# Mutating an antibody Fv against a bacterial carrier domain-containing protein

We began with an antibody Fv seated, mainly by its heavy chain, against the helices of a bacterial carrier domain-containing protein. Every structure and binding outcome here was computed, not measured.

The target: MDIKEKLAALEDMMELDAGTLTPETLLSDIEEWDSLSALSYVVMMKDDFGKKVTGDVVRGFKTVKDIMDTME

The starting Fv: VH: EVQLVQSGAEVKKPGESLKISCKGSGYIIEEYLQGWVRQMPGKGLEWMGDIIAEFDLITYSEKFKVQVTISADKSISTAYLQWSSLKASDTAMYYCARAGEQSYKGVFGFFDYWGQGTLVTVSS VL: DIVMTQTPLSLSVTPGQPASISCRSSQSLLGRDGGHGLHWYLQKPGQSPQLLIYKNSNRASGVPDRFSGSGSGTDFTLKISRVEAEDVGVYYCSQNKGAPPTFGQGTKVEIK

H: and L: mark the binder's heavy and light chains, and unprefixed residues are the target's. Numbering is sequential along each chain.

At the centre, H:Asp50 and H:Thr59 hydrogen-bonded to Ser35, while H:Leu33, H:Ile52 and H:Phe55 covered a nonpolar patch including Leu36, Leu39, Val42 and Val58. To one side, L:Arg32 and L:Lys97 formed salt bridges with Asp12 and Glu15. Each design was made from the best so far, the incumbent, and its mutations were kept only if it did better.

1. We first saw H:aspartate 50 to leucine and H:serine 103 to lysine. The aspartate had hydrogen-bonded to Ser35, and the serine had grazed Val43. The changes seemed to hurt predicted binding. H:Leu50 only brushed Leu36, and H:Lys103 Ser40. Leucine's side chain cannot hydrogen-bond, which may explain the loss.

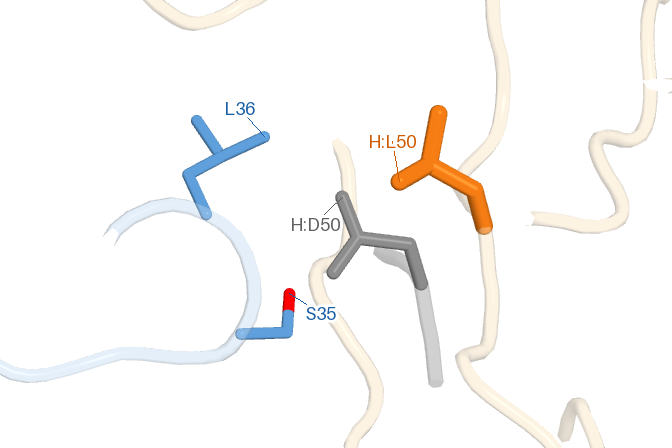
H:aspartate 50 to leucine near Ser35 and Leu36, with the old side chain gray, the new one orange and target residues blue. In every panel, a dashed line is a polar contact in that particular model; the discussion ignores those that don't recur across predictions.

2. Next came H:leucine 57 to arginine and L:asparagine 56 to alanine. Only the leucine had a steady contact, with Ser35. These made the modelled Fv bind worse. H:Arg57 hydrogen-bonded to the backbone of Trp33 and Asp34, perhaps too little return for partly burying a charge.

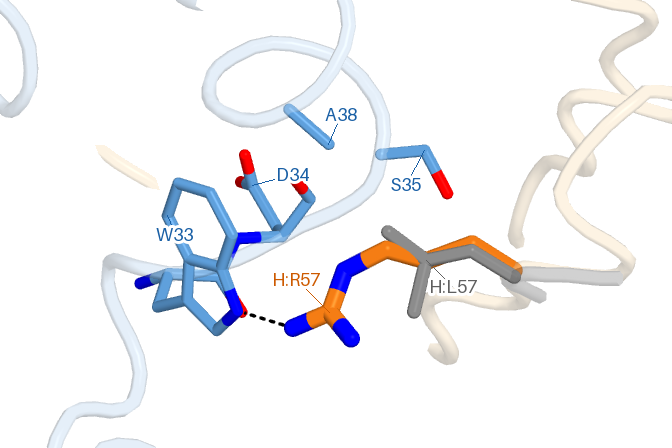
H:leucine 57 to arginine, beside Trp33, Asp34, Ser35 and Ala38.

3. This design combined H:aspartate 50 to glutamate, H:tyrosine 104 to lysine and H:glycine 109 to methionine. The aspartate had held Ser35, the tyrosine had met Val43, Met44 and Asp48, and the glycine had skimmed Leu36. Relative to the incumbent, predicted binding deteriorated. H:Glu50 kept the Ser35 bond and H:Met109 leaned on Leu36, but H:Lys104 found no lasting partner, so losing the tyrosine plausibly contributed.

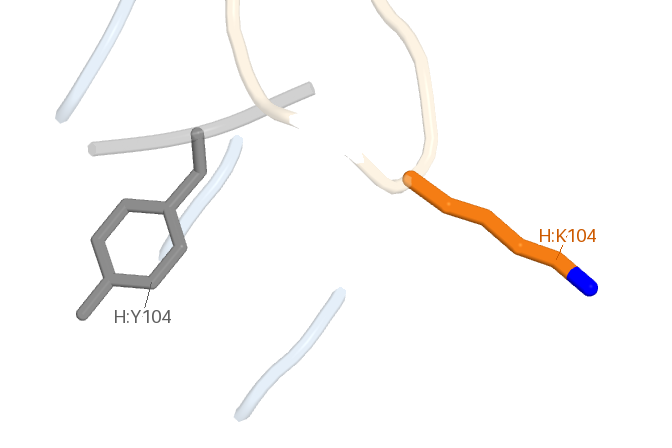
H:tyrosine 104 to lysine, with the old binder overlaid on the new pose.

4. H:leucine 57 to glutamine came with H:valine 107 to asparagine and H:glycine 109 to threonine. The leucine had rested on Ser35, while the others had grazed Leu36. The modelled hold was about unchanged. H:Gln57 hydrogen-bonded to the Asp34 backbone, and H:Asn107 to Glu15 and Ser40, possibly just replacing bonds to water.

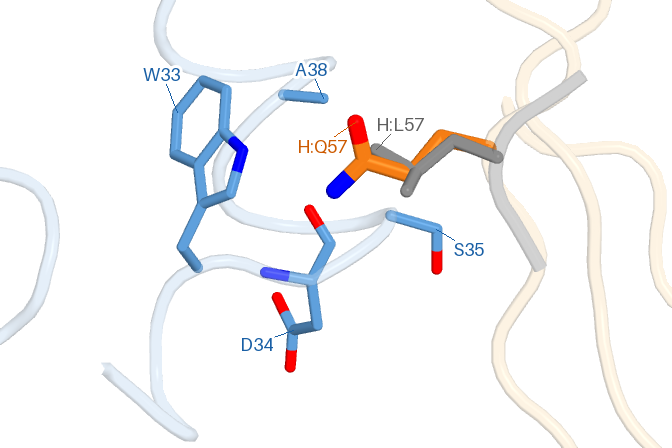
H:leucine 57 to glutamine, beside Trp33, Asp34, Ser35 and Ala38.

5. Then came H:aspartate 50 to glutamate, at the Ser35 bond, with H:phenylalanine 108 to serine and L:alanine 99 to leucine, at faint contacts with Glu15 and Asp34 respectively. The computed result was weaker binding. H:Glu50 still reached Ser35 and L:Leu99 lay against Asp34, so the contacts offered no clear explanation.

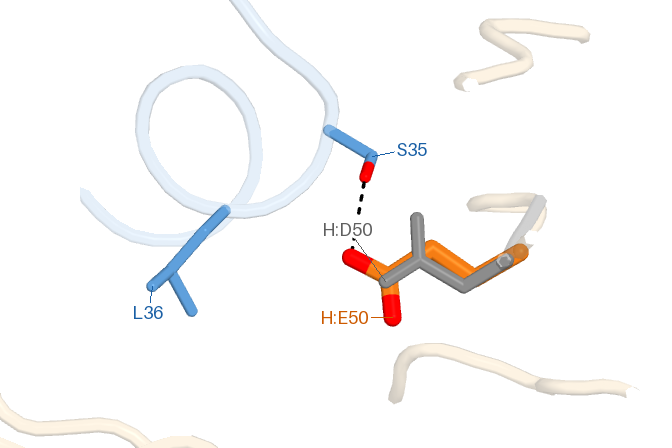
H:aspartate 50 to glutamate, near Ser35 and Leu36.

6. Here the mutations were H:isoleucine 52 to valine, H:phenylalanine 55 to tyrosine and H:serine 103 to alanine. The isoleucine had touched Ser35 and Leu39, the ring Ala38, Val42, Gly55 and Val58, and the serine, faintly, Val43. The variant was expected to bind far more weakly than the incumbent. It could not be placed reliably, so its contacts were unknown. One guess was that the added hydroxyl suited the nonpolar patch poorly.

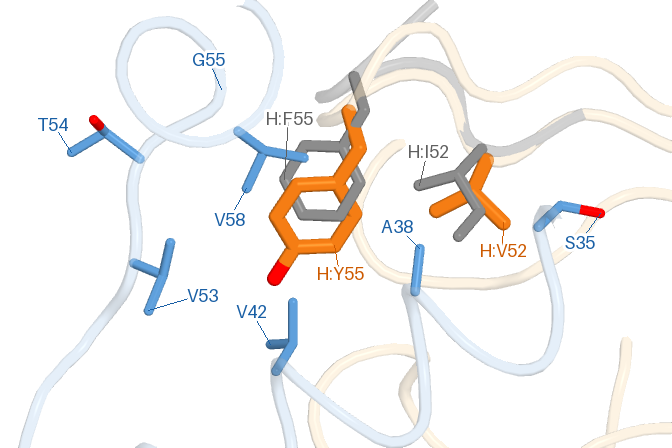
H:phenylalanine 55 to tyrosine and H:isoleucine 52 to valine, overlaid on the earlier pose near Ser35, Ala38, Val42 and Val58.

7. H:phenylalanine 55 to valine was paired with H:leucine 57 to phenylalanine. The old ring had occupied that same patch, and the leucine had met Ser35. The changes seemed to help predicted binding, and this became the incumbent. H:Val55 retained Val42, Gly55 and Val58, and its backbone bonded to Arg59. H:Phe57 spread across Trp33, Asp34, Ser35, Ala38 and Val58. The broader packing apparently outweighed losing a bond from H:Thr59 to Ser35 and the L:Lys97 bridge to Glu15.

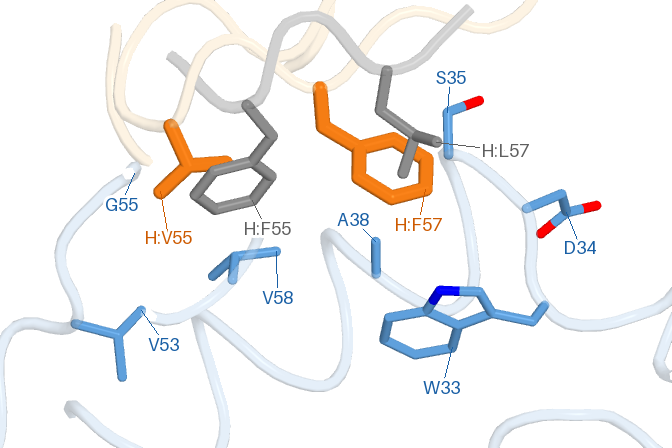
H:phenylalanine 55 to valine and H:leucine 57 to phenylalanine, among Trp33, Ser35, Ala38, Gly55 and Val58.

8. H:aspartate 50 to alanine and L:alanine 99 to valine altered the Ser35 partner and a slight contact with Asp34. With these, the predicted hold loosened greatly. No trustworthy pose emerged, though removing the carboxylate that held Ser35 was a plausible cause.

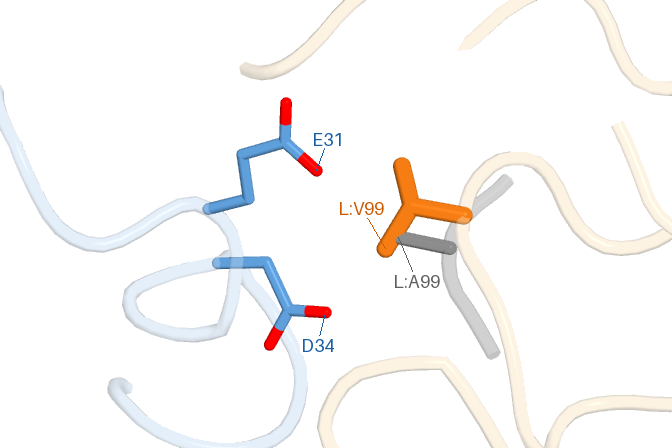
L:alanine 99 to valine, overlaid on the earlier pose near the target's Glu31 and Asp34.

9. We next saw H:glycine 100 to phenylalanine and H:glutamine 102 to methionine. The glycine had no regular partner, and the glutamine had grazed Val43. Against the incumbent, modelled binding deteriorated. Neither newcomer engaged the target, and H:Val55 lost Val42, suggesting a shift in how the Fv sat.

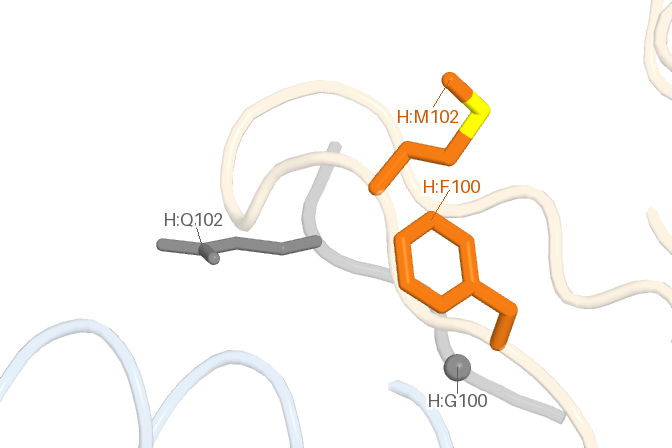
H:glutamine 102 to methionine and H:glycine 100 to phenylalanine, with the old binder overlaid on the new pose.

10. H:glutamine 102 to tyrosine, beside Val43, accompanied L:arginine 32 to serine. The arginine had bridged to Asp12 and contacted Glu15 and Leu16. These left the Fv predicted to bind much as before. H:Tyr102 made no steady contact, but L:Ser32 hydrogen-bonded to Glu15 and H:Thr59 regained its Ser35 bond, perhaps offsetting the lost bridge.

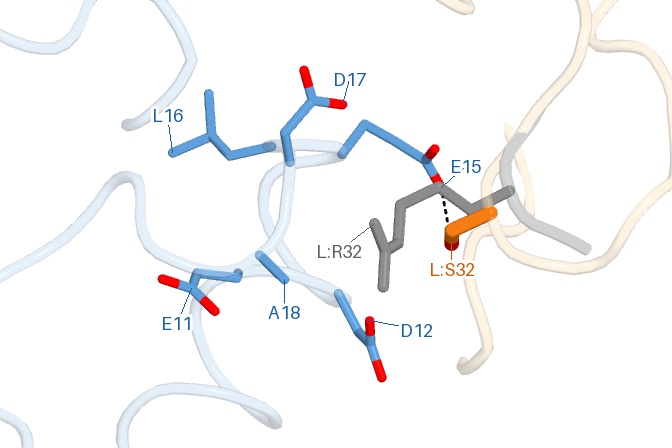
L:arginine 32 to serine, near Glu11, Asp12, Glu15 and Leu16.

11. H:valine 107 to isoleucine, L:lysine 97 to arginine and L:glycine 98 to arginine all replaced residues then without stable target contacts. Predicted binding improved over the incumbent, and all three were carried forward. L:Arg98 formed a salt bridge with Glu32, L:Arg97 brushed Glu15, and H:Ile107 stayed unengaged. Positive charge facing acidic residues was a likely reason, though no mutation was tested alone.

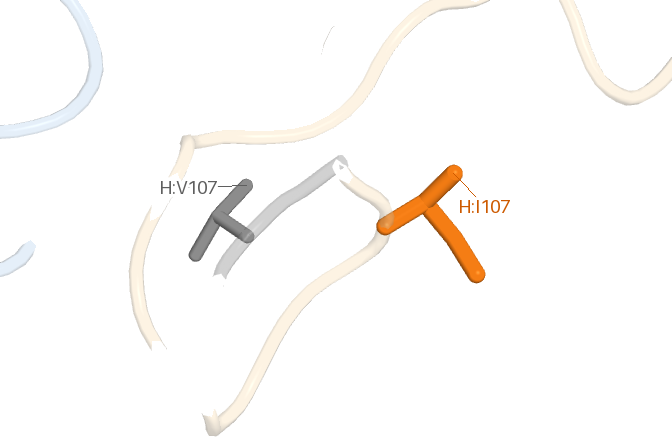
H:valine 107 to isoleucine, with the old binder overlaid on the new pose.

12. This design carried H:glycine 100 to methionine, H:lysine 105 to asparagine and L:aspartate 33 to asparagine. The glycine had skimmed Leu39 and the aspartate Glu15, while the lysine had no partner. The computed result was much weaker binding. H:Met100 found no steady contact and H:Glu31 slipped off Val43, which hardly explained so large a drop.

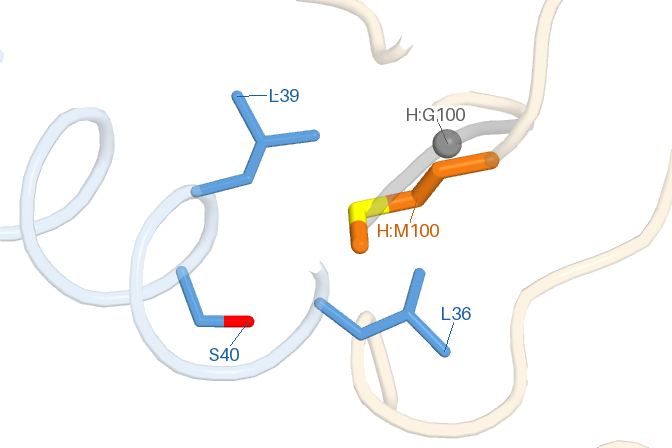
H:glycine 100 to methionine, near Leu36, Leu39 and Ser40.

13. Next were H:glutamate 31 to aspartate, H:valine 55 to phenylalanine and H:lysine 105 to arginine. The glutamate had touched Val43 and bridged to Lys46, the valine had met Val42, Val53 and Gly55, and the lysine was free. The variant was expected to bind far more weakly than the incumbent. H:Asp31 merely grazed Leu39, H:Phe55 traded Val53 for Thr54, and H:Asp56 lost a bridge to Arg59. The shorter acid and bulkier ring may both have contributed.

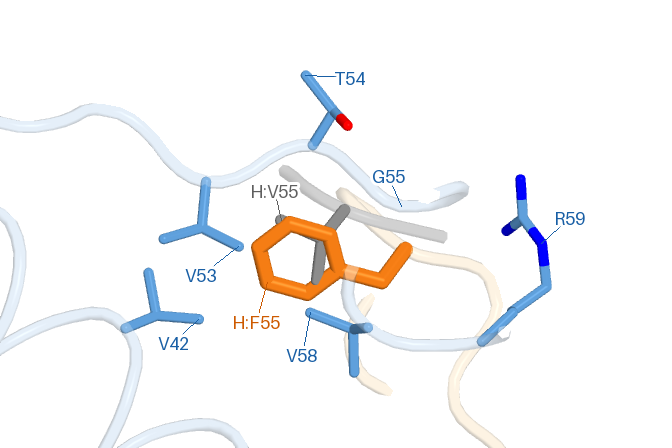
H:valine 55 to phenylalanine, near Val42, Val53, Thr54, Gly55 and Arg59.

14. H:isoleucine 52 to valine returned, with H:isoleucine 107 to threonine and L:asparagine 58 to aspartate. Only H:Ile52 had steady contacts, with Ala38 and Leu39. The changes seemed to help modelled binding, giving a new incumbent. H:Val52 settled against Ser35 and Leu39, H:Thr107 brushed Glu15, and H:Thr59 recovered its Ser35 bond. The smaller side chain may have eased the fit here, although design 6 had fared badly with the same valine among different companions.

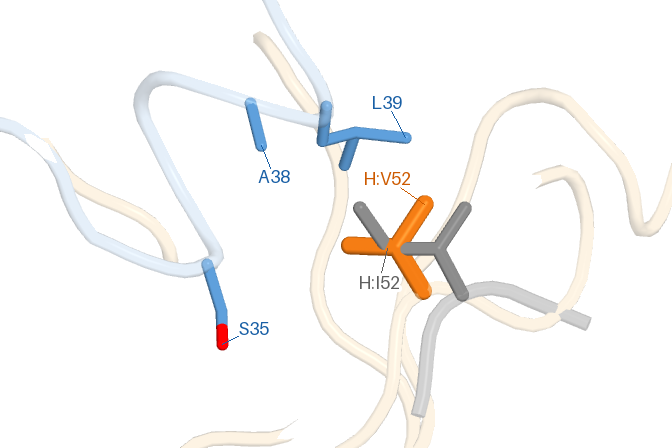
H:isoleucine 52 to valine, beside Ser35, Ala38 and Leu39.

15. Then came H:glutamate 54 to leucine, H:lysine 105 to arginine and L:arginine 32 to serine. The glutamate had touched Val42, the lysine had grazed Asp12, and L:Arg32 had engaged Glu11, Asp12, Glu15 and Leu16. These made the modelled Fv bind worse. H:Leu54 kept Val42, but L:Ser32 held only Glu15. That loss may have mattered, though design 10 had tolerated the serine.

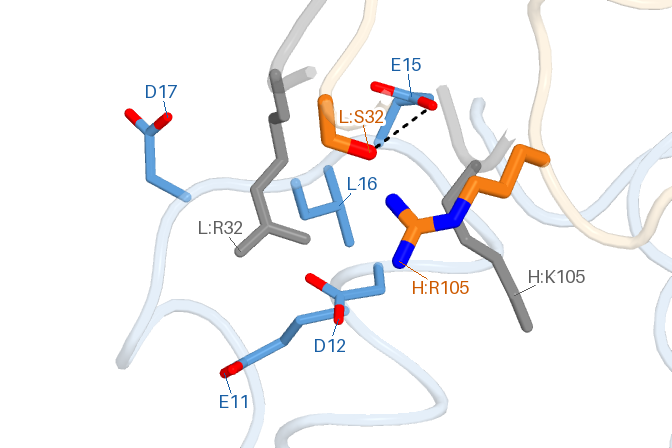
L:arginine 32 to serine and H:lysine 105 to arginine, near Glu11, Asp12, Glu15 and Leu16.

16. H:leucine 33 to tryptophan was paired with H:aspartate 56 to glutamine. The leucine had nestled against Ser35, Leu36 and Leu39, and the aspartate had just reached Arg59. Relative to the incumbent, predicted binding deteriorated sharply. H:Trp33 hydrogen-bonded to Ser35 but lost Leu39, and H:Glu31 left Val43. The indole was probably too large for this spot.

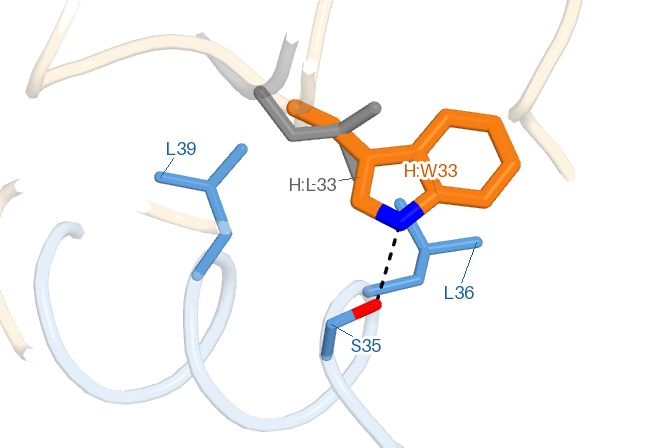
H:leucine 33 to tryptophan, beside Ser35, Leu36 and Leu39.

17. H:glycine 100 to leucine, H:threonine 107 to lysine and L:alanine 99 to arginine replaced light contacts with Leu39, Glu15 and Asp34 respectively. The predicted hold was essentially unchanged. H:Lys107 bridged to Asp12 and L:Arg99 to Asp34, while H:Leu100 lacked a partner and H:Glu31 lost Val43. Gains and losses may have cancelled.

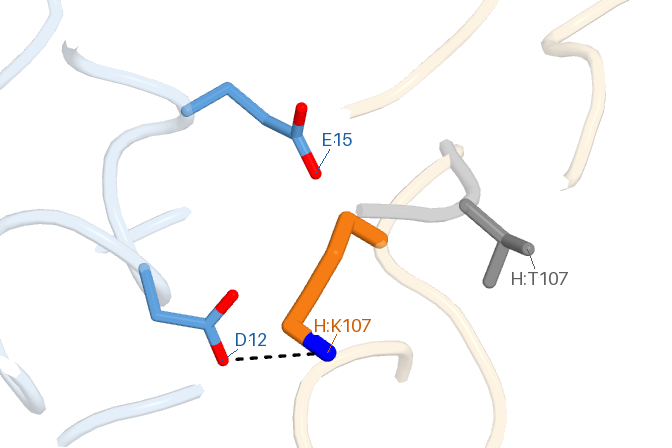
H:threonine 107 to lysine, near Asp12 and Glu15.

18. This design combined H:lysine 105 to arginine, L:aspartate 33 to serine and L:arginine 97 to lysine. H:Lys105 had grazed Asp12, L:Asp33 was unengaged, and L:Arg97 had bridged to Glu15. Computed binding was about unaltered. H:Arg105 paired with Asp12 while L:Lys97 let go of Glu15, seemingly an even trade.

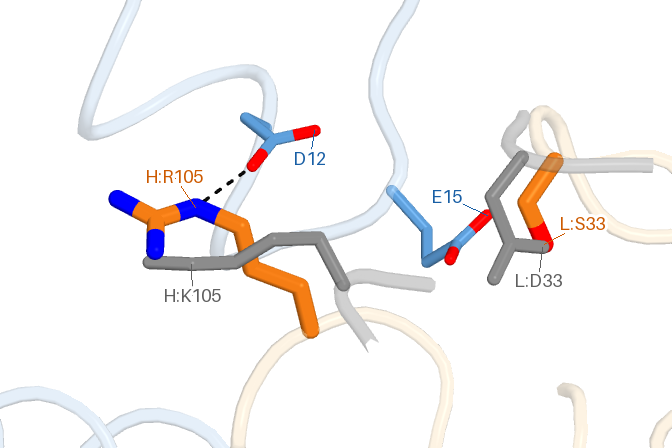
H:lysine 105 to arginine and L:aspartate 33 to serine, near Asp12 and Glu15.

The best overall was design 14, which accumulated the mutations of designs 7, 11 and 14. It was predicted to bind far better than the start, with a confidently modelled interface.

Its sequence: VH: EVQLVQSGAEVKKPGESLKISCKGSGYIIEEYLQGWVRQMPGKGLEWMGDIVAEVDFITYSEKFKVQVTISADKSISTAYLQWSSLKASDTAMYYCARAGEQSYKGTFGFFDYWGQGTLVTVSS VL: DIVMTQTPLSLSVTPGQPASISCRSSQSLLGRDGGHGLHWYLQKPGQSPQLLIYKNSDRASGVPDRFSGSGSGTDFTLKISRVEAEDVGVYYCSQNRRAPPTFGQGTKVEIK

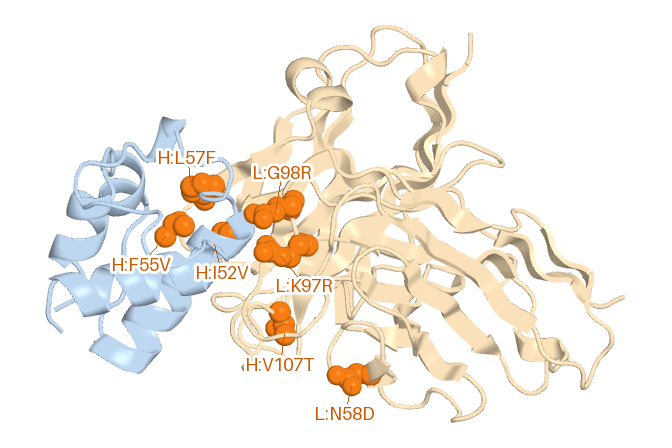
The final complex, with the target pale blue, the binder pale orange and side chains differing from the start as orange spheres.

So what did this target want? Because mutations always came in groups, the lessons for single positions remained inferences. Around Ser35, the predictions favored hydrogen bonds from H:Asp50 and H:Thr59. Over the nonpolar patch, they favored modest aliphatic side chains at H:Leu33, H:Val52 and H:Val55, with the aromatic ring at H:Phe57. At the edges they favored complementary charge: L:Arg32, L:Arg97 and L:Arg98 facing Asp12, Glu15 and Glu32, and H:Glu31 reaching Lys46.

The predictions went against designs that replaced H:Asp50, shortened H:Glu31, put large rings at H:33 or H:55, or put arginine at H:57. Bulk at H:100 never accompanied a gain, and extra hydrogen bonds or salt bridges did not reliably improve predicted binding.